Client: The target is bacterial acylphosphatase: MRRWEIDVQGKVQGVLFRASARDVAKKLGLKGYAMNCGDGTVHISVEGPEEQLDQFLQWCHQGPPAAVVTAVDHKISEPVGYQEFFIKR

My starting minibinder is: MEKVKRKIYELAQVLDDIMDELIEKEGSHDTTSLERKLSKFEGLFKQLIVLVKEARNSEEGLSAEESDWIRRNIQLLIKFYNEYKREIKARQ

In silico complex, binder last:
């Protein structure tokens, strides 16, 4: 069990990135949240098994069909114990 | 033309936000609030389609890249909308 803090840069807001991330995370059994940031990025806090986290990060480099992802950064943090994957405002 | 394209982008942002709200609240017992949000989504989606047609029919038109982005976004909006409608119907 690990938690990754992921920052996604590019044309990533207004393209259903958060809703798509929730769908992918649920399919992978991951918990956390996704939110739009004021600087135009999408921030994702996600926790679960390392293999599934790696698959989720790989998806973030692509994003939903209309997204144009230019950079994906992540760092490892302590698990929080999220009970679901939700969209944070 | 820049004004029309900016409105398309802004409307996509609003539709994105409303879809997120619908998805997060799909299990809620406050159906009146959800029905209002769904009706707002449907109205704004229709406005988006009108604006896209206007942009396509303008003298300048839409670039291939712009058209592709719009198509992909609209397809995904429809996908989530249909999934939401199916989930609500299944719970009744």
């Amino acid at each position: 069990m690990r938690r990754w803090e992921i920052d996604v840069q590019g044309k990533v807001q207004g393209v259903l990135f958060r809703a798509s991330a929730r769908d992918v995370a649920k399919k992978l059994g991951l918990k956390g949240y996704a939110m739009n940031c004021g600087d135009g990025t999408v921030h994702i806090s996600v926790e679960g098994p390392e293999e599934q986290l790696d698959q989720f990060l790989q998806w973030c480099h692509q994003g939903p069909p209309a997204a144009v992802v230019t950079a994906v950064d992540h760092k490892i943090s302590e698990p929080v114990g999220y009970q679901e994957f939700f969209i944070k405002r | 033309m820049e004004k029309v394209k900016r409105k398309i982008y802004e409307l996509a942002q609003v539709l994105d936000d409303i879809m997120d709200e619908l998805i997060e609240k799909e299990g809620s017992h406050d159906t009146t609030s959800l029905e209002r949000k769904l009706s707002k989504f449907e109205g704004l989606f229709k406005q988006l389609i009108v604006l896209v047609k206007e942009a396509r029919n303008s003298e300048e038109g839409l670039s291939a890249e712009e058209s592709d982005w719009i198509r992909r976004n609209i397809q995904l909006l429809i996908k989530f909308y249909n999934e939401y409608k199916r989930e609500i119907k299944a719970r009744q």

Consultant: Every structure here, and every gain, loss or tie in binding, is computed rather than measured.

Client: The first candidate is D17E/L77F. Binder D17, in helix 1, forms a salt bridge with target R18, and binder L77, in helix 3, rests against target L16. Which is predicted to bind more tightly, this or the starting design?

Consultant: The starting design, by far, so it stays the running best. E17 gives up the bridge and only grazes target R89, F77 still meets L16, and binder E24 loses its hold on target I87. The longer acid may fit poorly beside R18, though either replacement could be responsible.

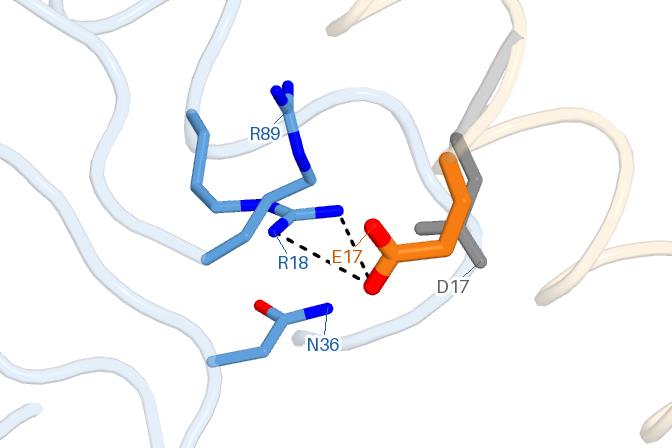
D17E near target R18, N36 and R89, with the old side chain gray, the new one orange and target residues blue. The close-ups each come from a single predicted structure, whose polar contacts are dashed; some don't hold up in repeat predictions, and the text doesn't count them.

Client: In E21D/F80L, the original E21 in helix 1 pairs with target R89, and F80 in helix 3 touches target L16 and A19. Is the prediction beneficial, detrimental or neutral?

Consultant: Detrimental. D21 keeps its salt bridge, but L80 reaches only L16. Binder I23 picks up target A19 and binder E26 pairs with target R22, so the contacts don't clearly explain the decline.

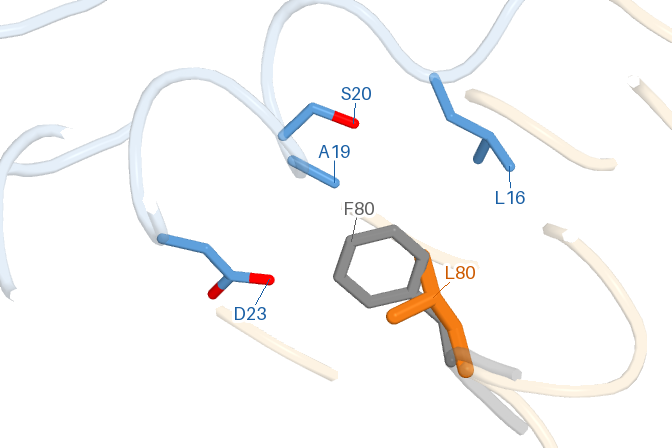
F80L beside target L16, A19, S20 and D23.

Client: Y9Q/F80I replaces that same F80, along with Y9 in helix 1, which just brushes target Q13. Does it weaken predicted binding?

Consultant: No, it greatly strengthens it in the model and becomes the running best. Q9 hydrogen-bonds to target K11 and the backbone of target G14, while I80 touches only target L16. The binder shifts, bringing its A12 onto target V15 and L16 and its L15 onto L16, while its D17 leaves target R18. Q9 plausibly anchors this pose on the target loop, but its effect isn't separated from that of I80.

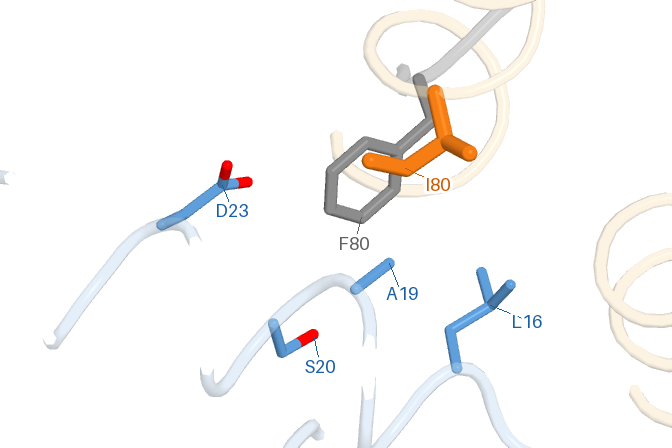
F80I beside target L16, A19, S20 and D23.

Client: Now binder I23 lies against target I87 and R89, and binder E83, in helix 3, bridges to target R22 while sitting near the like-charged target D23. Would ordering I23L/E83I give me a better binder than I have now?

Consultant: No, it is predicted to be worse. L23 keeps the same partners, but I83 makes no lasting contact, and binder K79 ends up near target K27, another positive charge. Losing the R22 bridge probably costs more than escaping D23 saves.

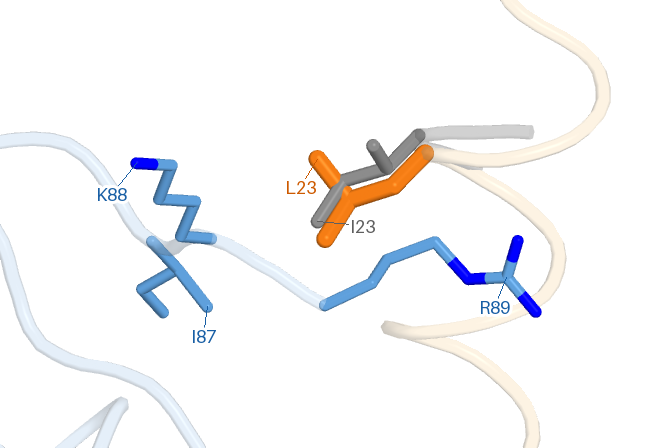
I23L next to target I87, K88 and R89.

Client: Binder D20, in helix 1, bridges to target R18 and leans on target R89, while binder L77 now only skims target L16. Is binding enhanced by D20E/L77I?

Consultant: No, predicted binding is diminished. E20 bridges to both arginines and I77 still skims L16, so the contacts offer no explanation. An added salt bridge doesn't guarantee a better design.

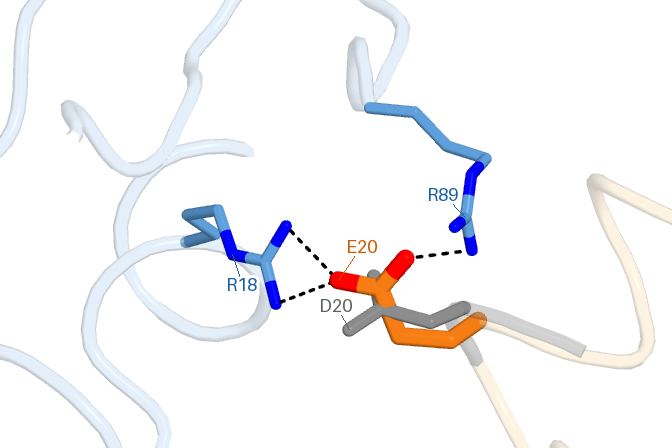
D20E with target R18 and R89.

Client: I8V/D20M replaces the same R18-bound aspartate, plus I8 in helix 1, which has no stable target contact. Between this and the running best, which should bind more tightly?

Consultant: The running best, by a wide predicted margin. V8 hardly reaches target A66, and M20 keeps contact with target R89 but has no charge to offer R18. That missing salt bridge is the likely cause.

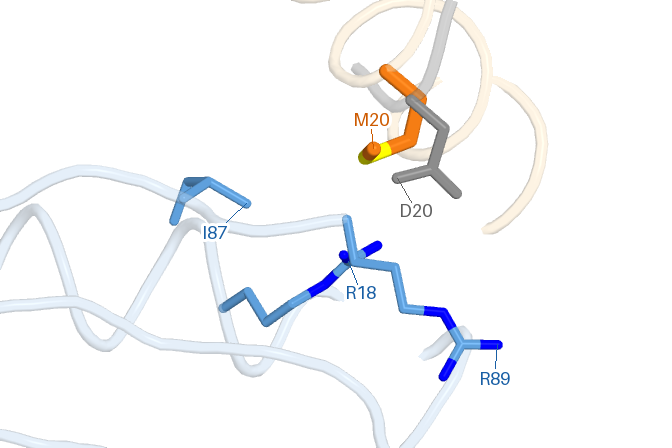
D20M among target R18, I87 and R89.

Client: D20P/E83G removes the binder acids that pair with target R18 and R22. Which label fits: beneficial, detrimental or neutral?

Consultant: Detrimental, and strongly so in the prediction. Neither new residue holds onto the target, and binder K79 approaches target K27, although binder D16 gains contact with target L16. Beyond the lost bridges, the helices may suffer: proline interrupts backbone hydrogen bonding, and glycine adds flexibility.

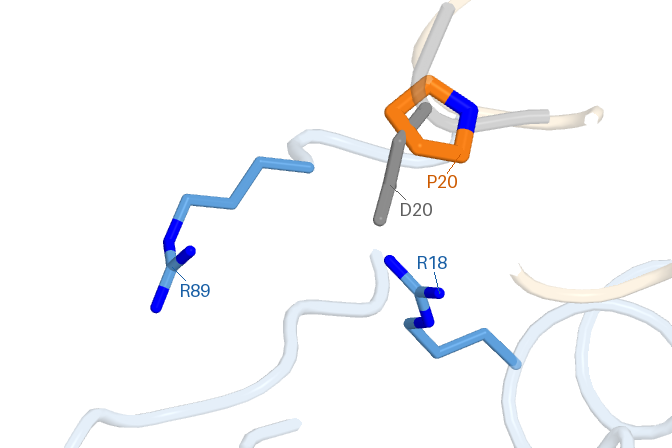
D20P opposite target R18 and R89.

Client: Binder N73, in helix 3, sits against target P65. Does N73F/E83Q, which also replaces the acid paired with target R22, weaken binding?

Consultant: Yes, computed binding falls sharply. F73 covers target P65 and A66, but binder R72 loses P65, and Q83 only grazes target R22 and D23. Glutamine has roughly glutamate's shape without its charge, so the lost bridge is one suspect; crowding by the ring is another.

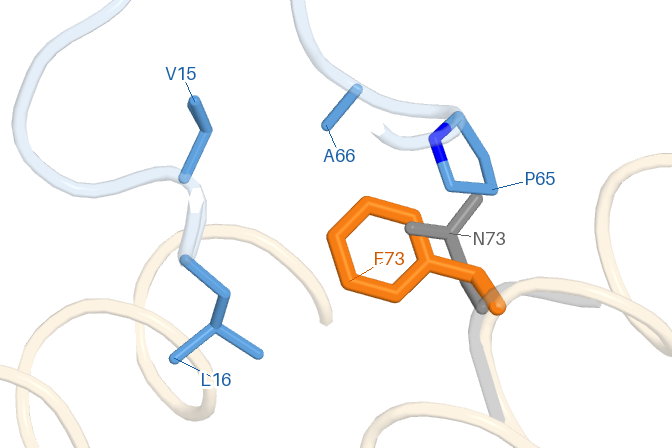
N73F near target V15, L16, P65 and A66.

Client: Binder E24, in helix 1, makes only glancing contact with target R89, and binder R72 rests on target P65. Would I get a better binder by ordering E24M/R72K?

Consultant: No, the prediction is for a roughly equivalent one, so neither replacement is kept. M24 lies against R89, and K72 stays on P65. Both positions seem tolerant, perhaps because any of these long side chains can supply the contact.

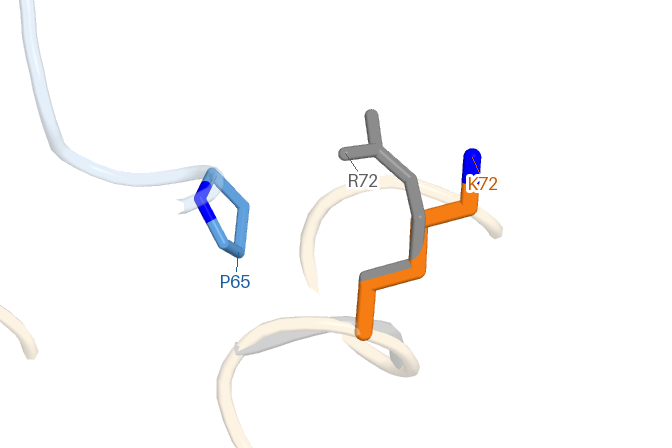
R72K beside target P65.

Client: D20Y/N73W puts aromatic rings where the binder's aspartate meets target R18 and R89 and its asparagine meets target P65. Does that enhance binding?

Consultant: No, modelled binding is greatly diminished. Y20 touches both arginines and hydrogen-bonds to R18, while W73 spreads over target L16, P65 and A66. However, position 20 no longer forms a salt bridge, binder E83 loses target R22, and binder A12 loses target V15. More contact surface apparently cannot make up for those losses.

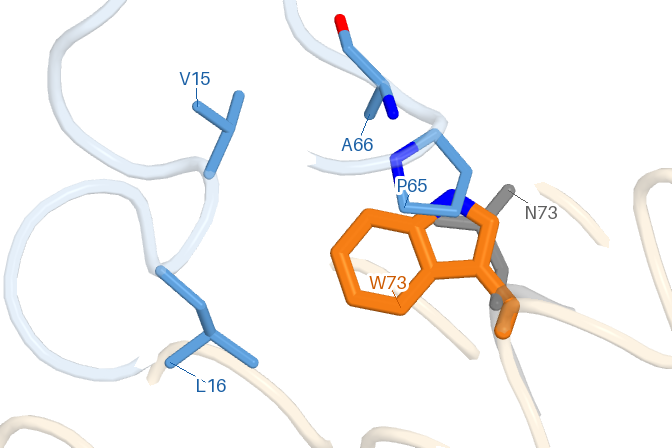
N73W near target V15, L16, P65 and A66.

Client: In helix 1, A12 nestles against target V15 and L16, and I23 against target I87 and R89. Compare A12F/I23Y with the running best: which is expected to bind more tightly?

Consultant: The running best is. F12 adds target A66, and Y23 hydrogen-bonds to target R22 and touches target F86 and I87, but binder I80 comes off target L16. The larger side chains may disturb how the helices sit around that leucine.

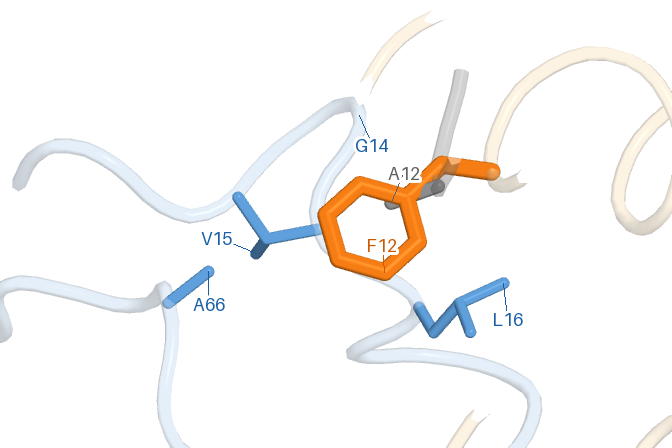
A12F with target G14, V15, L16 and A66.

Client: Binder D16, in helix 1, hydrogen-bonds to the target G14 backbone and bridges to target R18, while binder I80 touches target L16. Would you call D16E/I80Y beneficial, detrimental or neutral?

Consultant: Beneficial, by prediction, and both replacements join Q9 in the running best. E16 keeps the aspartate's interactions, adds a hydrogen bond to the L16 backbone, and lies against G14 and L16. Y80 contacts target L16, A19 and D23, hydrogen-bonding to D23 and the backbones of target A19 and S20. Glutamate's reach seems to suit the loop, and tyrosine's ring and hydroxyl the partly polar target helix, though their shares can't be separated.

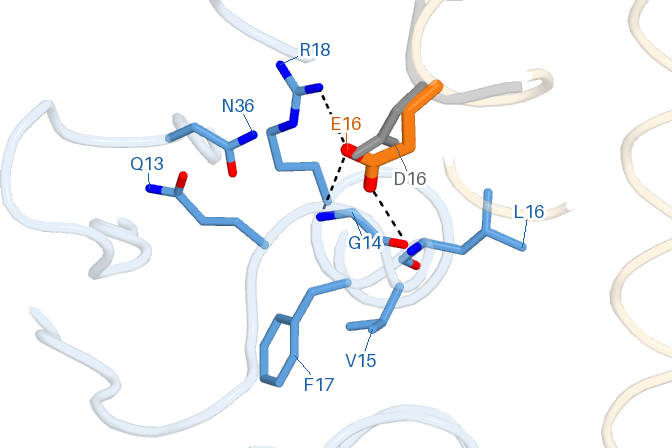
D16E beside target Q13 through R18, and N36.

Client: In this design, binder Q9 hydrogen-bonds to the target G14 backbone, and binder E83 still pairs with target R22. Does Q9I/E83Q weaken binding?

Consultant: Yes, it is predicted to weaken it greatly. Neither new residue keeps a stable contact. The binder moves, its A12 and L15 leave the target loop, and its D17 returns to target R18. That resembles the starting arrangement and suggests Q9 holds the newer pose, although the R22 bridge is lost too.

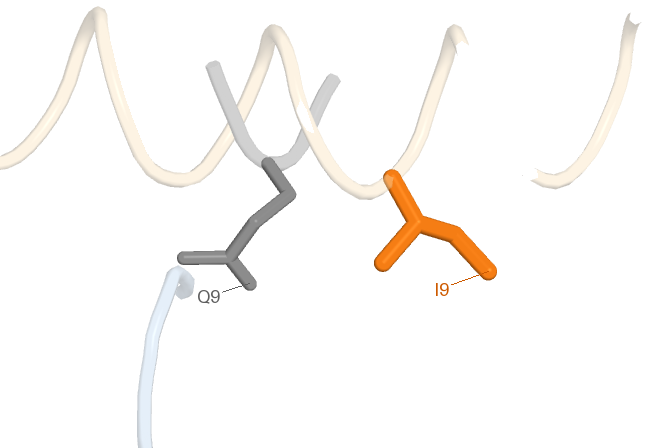
Q9I, with the old binder overlaid on the new pose and no target residue near enough to draw.

Client: Q9F/K79N replaces that G14-bound glutamine and K79 in helix 3, which now bridges to target D23. Would ordering it get me a better binder?

Consultant: No, the expected result is a much worse one. F9 and N79 both fail to engage the target, and the pose shifts again, pulling binder A12 and L15 off the loop. Like isoleucine, phenylalanine cannot supply glutamine's side-chain hydrogen bond, which may explain the repeated movement. Losing the D23 bridge could add to the cost.

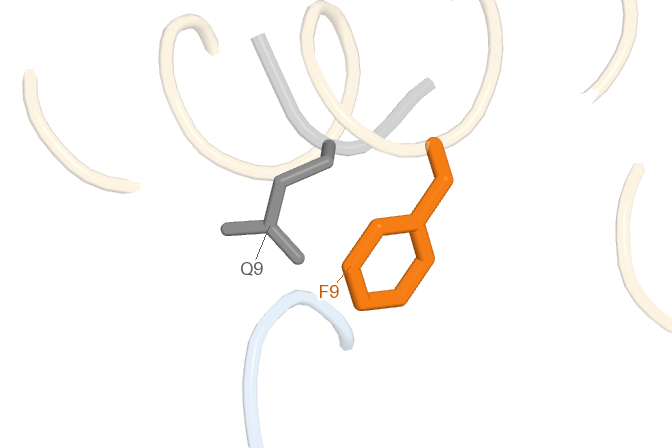
Q9F, with the old binder superimposed on the new pose and no target residue within drawing range.

Client: Q9L/E16M replaces both binder residues that hydrogen-bond to target G14, with E16 also holding target L16 and R18. Is binding enhanced?

Consultant: No, it is heavily diminished in the prediction. L9 finds no lasting partner, and M16 lies against target V15, L16 and A66 without the glutamate's polar bonds. The binder shifts, and its A12 and L15 lose their contacts. Hydrophobic contact seems a poor substitute for hydrogen bonds to this loop's backbone.

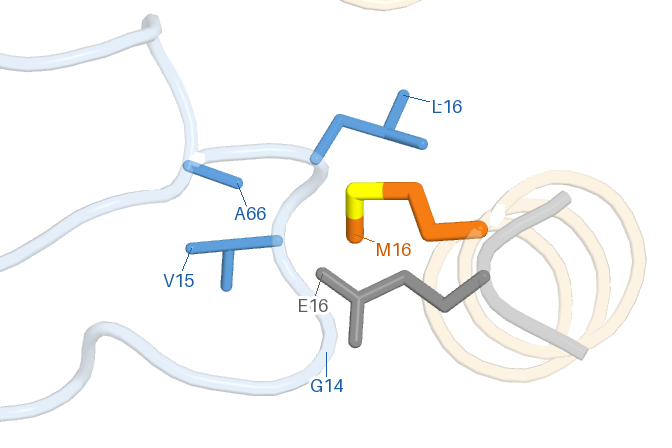
E16M near target G14, V15, L16 and A66, with the old binder overlaid on the new pose.

Client: Binder L15 touches target L16, and binder D20 still engages target R18 and R89. Which is modelled to bind more tightly, L15F/D20M or the running best?

Consultant: The running best, by a long way. F15 retains L16 and M20 retains R89, but position 20 loses its R18 bridge, binder E16 its hydrogen bond to target G14, and binder I23 its contact with R89. Both candidates containing D20M fare much worse, which points to the aspartate without isolating it.

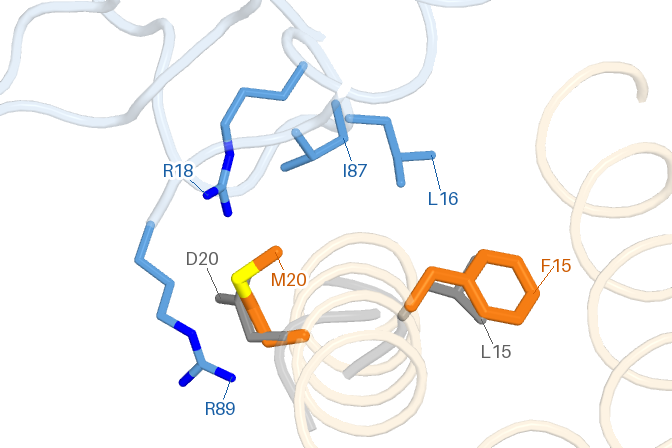
D20M and L15F with target L16, R18, I87 and R89.

Client: Which design is best overall?

Consultant: The one carrying Y9Q/D16E/F80Y relative to the start. It is predicted to bind far better than the starting design, with a confidently modelled interface: MEKVKRKIQELAQVLEDIMDELIEKEGSHDTTSLERKLSKFEGLFKQLIVLVKEARNSEEGLSAEESDWIRRNIQLLIKYYNEYKREIKARQ

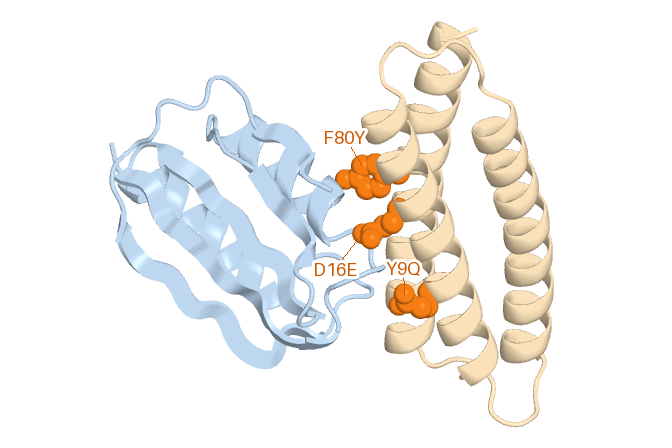
The whole final complex, with the target pale blue, the binder pale orange and side chains that differ from the start as orange spheres.

Client: What does this target want from a binder?

Consultant: The predictions favor hydrogen bonds to the backbone of the target's G14 to L16 loop, supplied by glutamine at binder position 9 and glutamate at 16. Around target L16, they favor modest hydrophobic side chains: binder A12, L15 and L76. Tyrosine at 80 joins that cluster while hydrogen-bonding to the neighboring target helix.

Complementary charges surround this core, with binder D20 facing target R18, binder E83 facing target R22, and binder K79 facing target D23. Binder M19 and I23 cover target I87, while binder positions 24 and 72 appear more forgiving.

They disfavor hydrophobic residues at 9, removing those charges, helix breakers, and large rings at 12 or 73. Even the candidate with glutamate at 20 falls short, so aspartate is the preferred acid there. Since the replacements all come in pairs, each single-position preference remains an inference.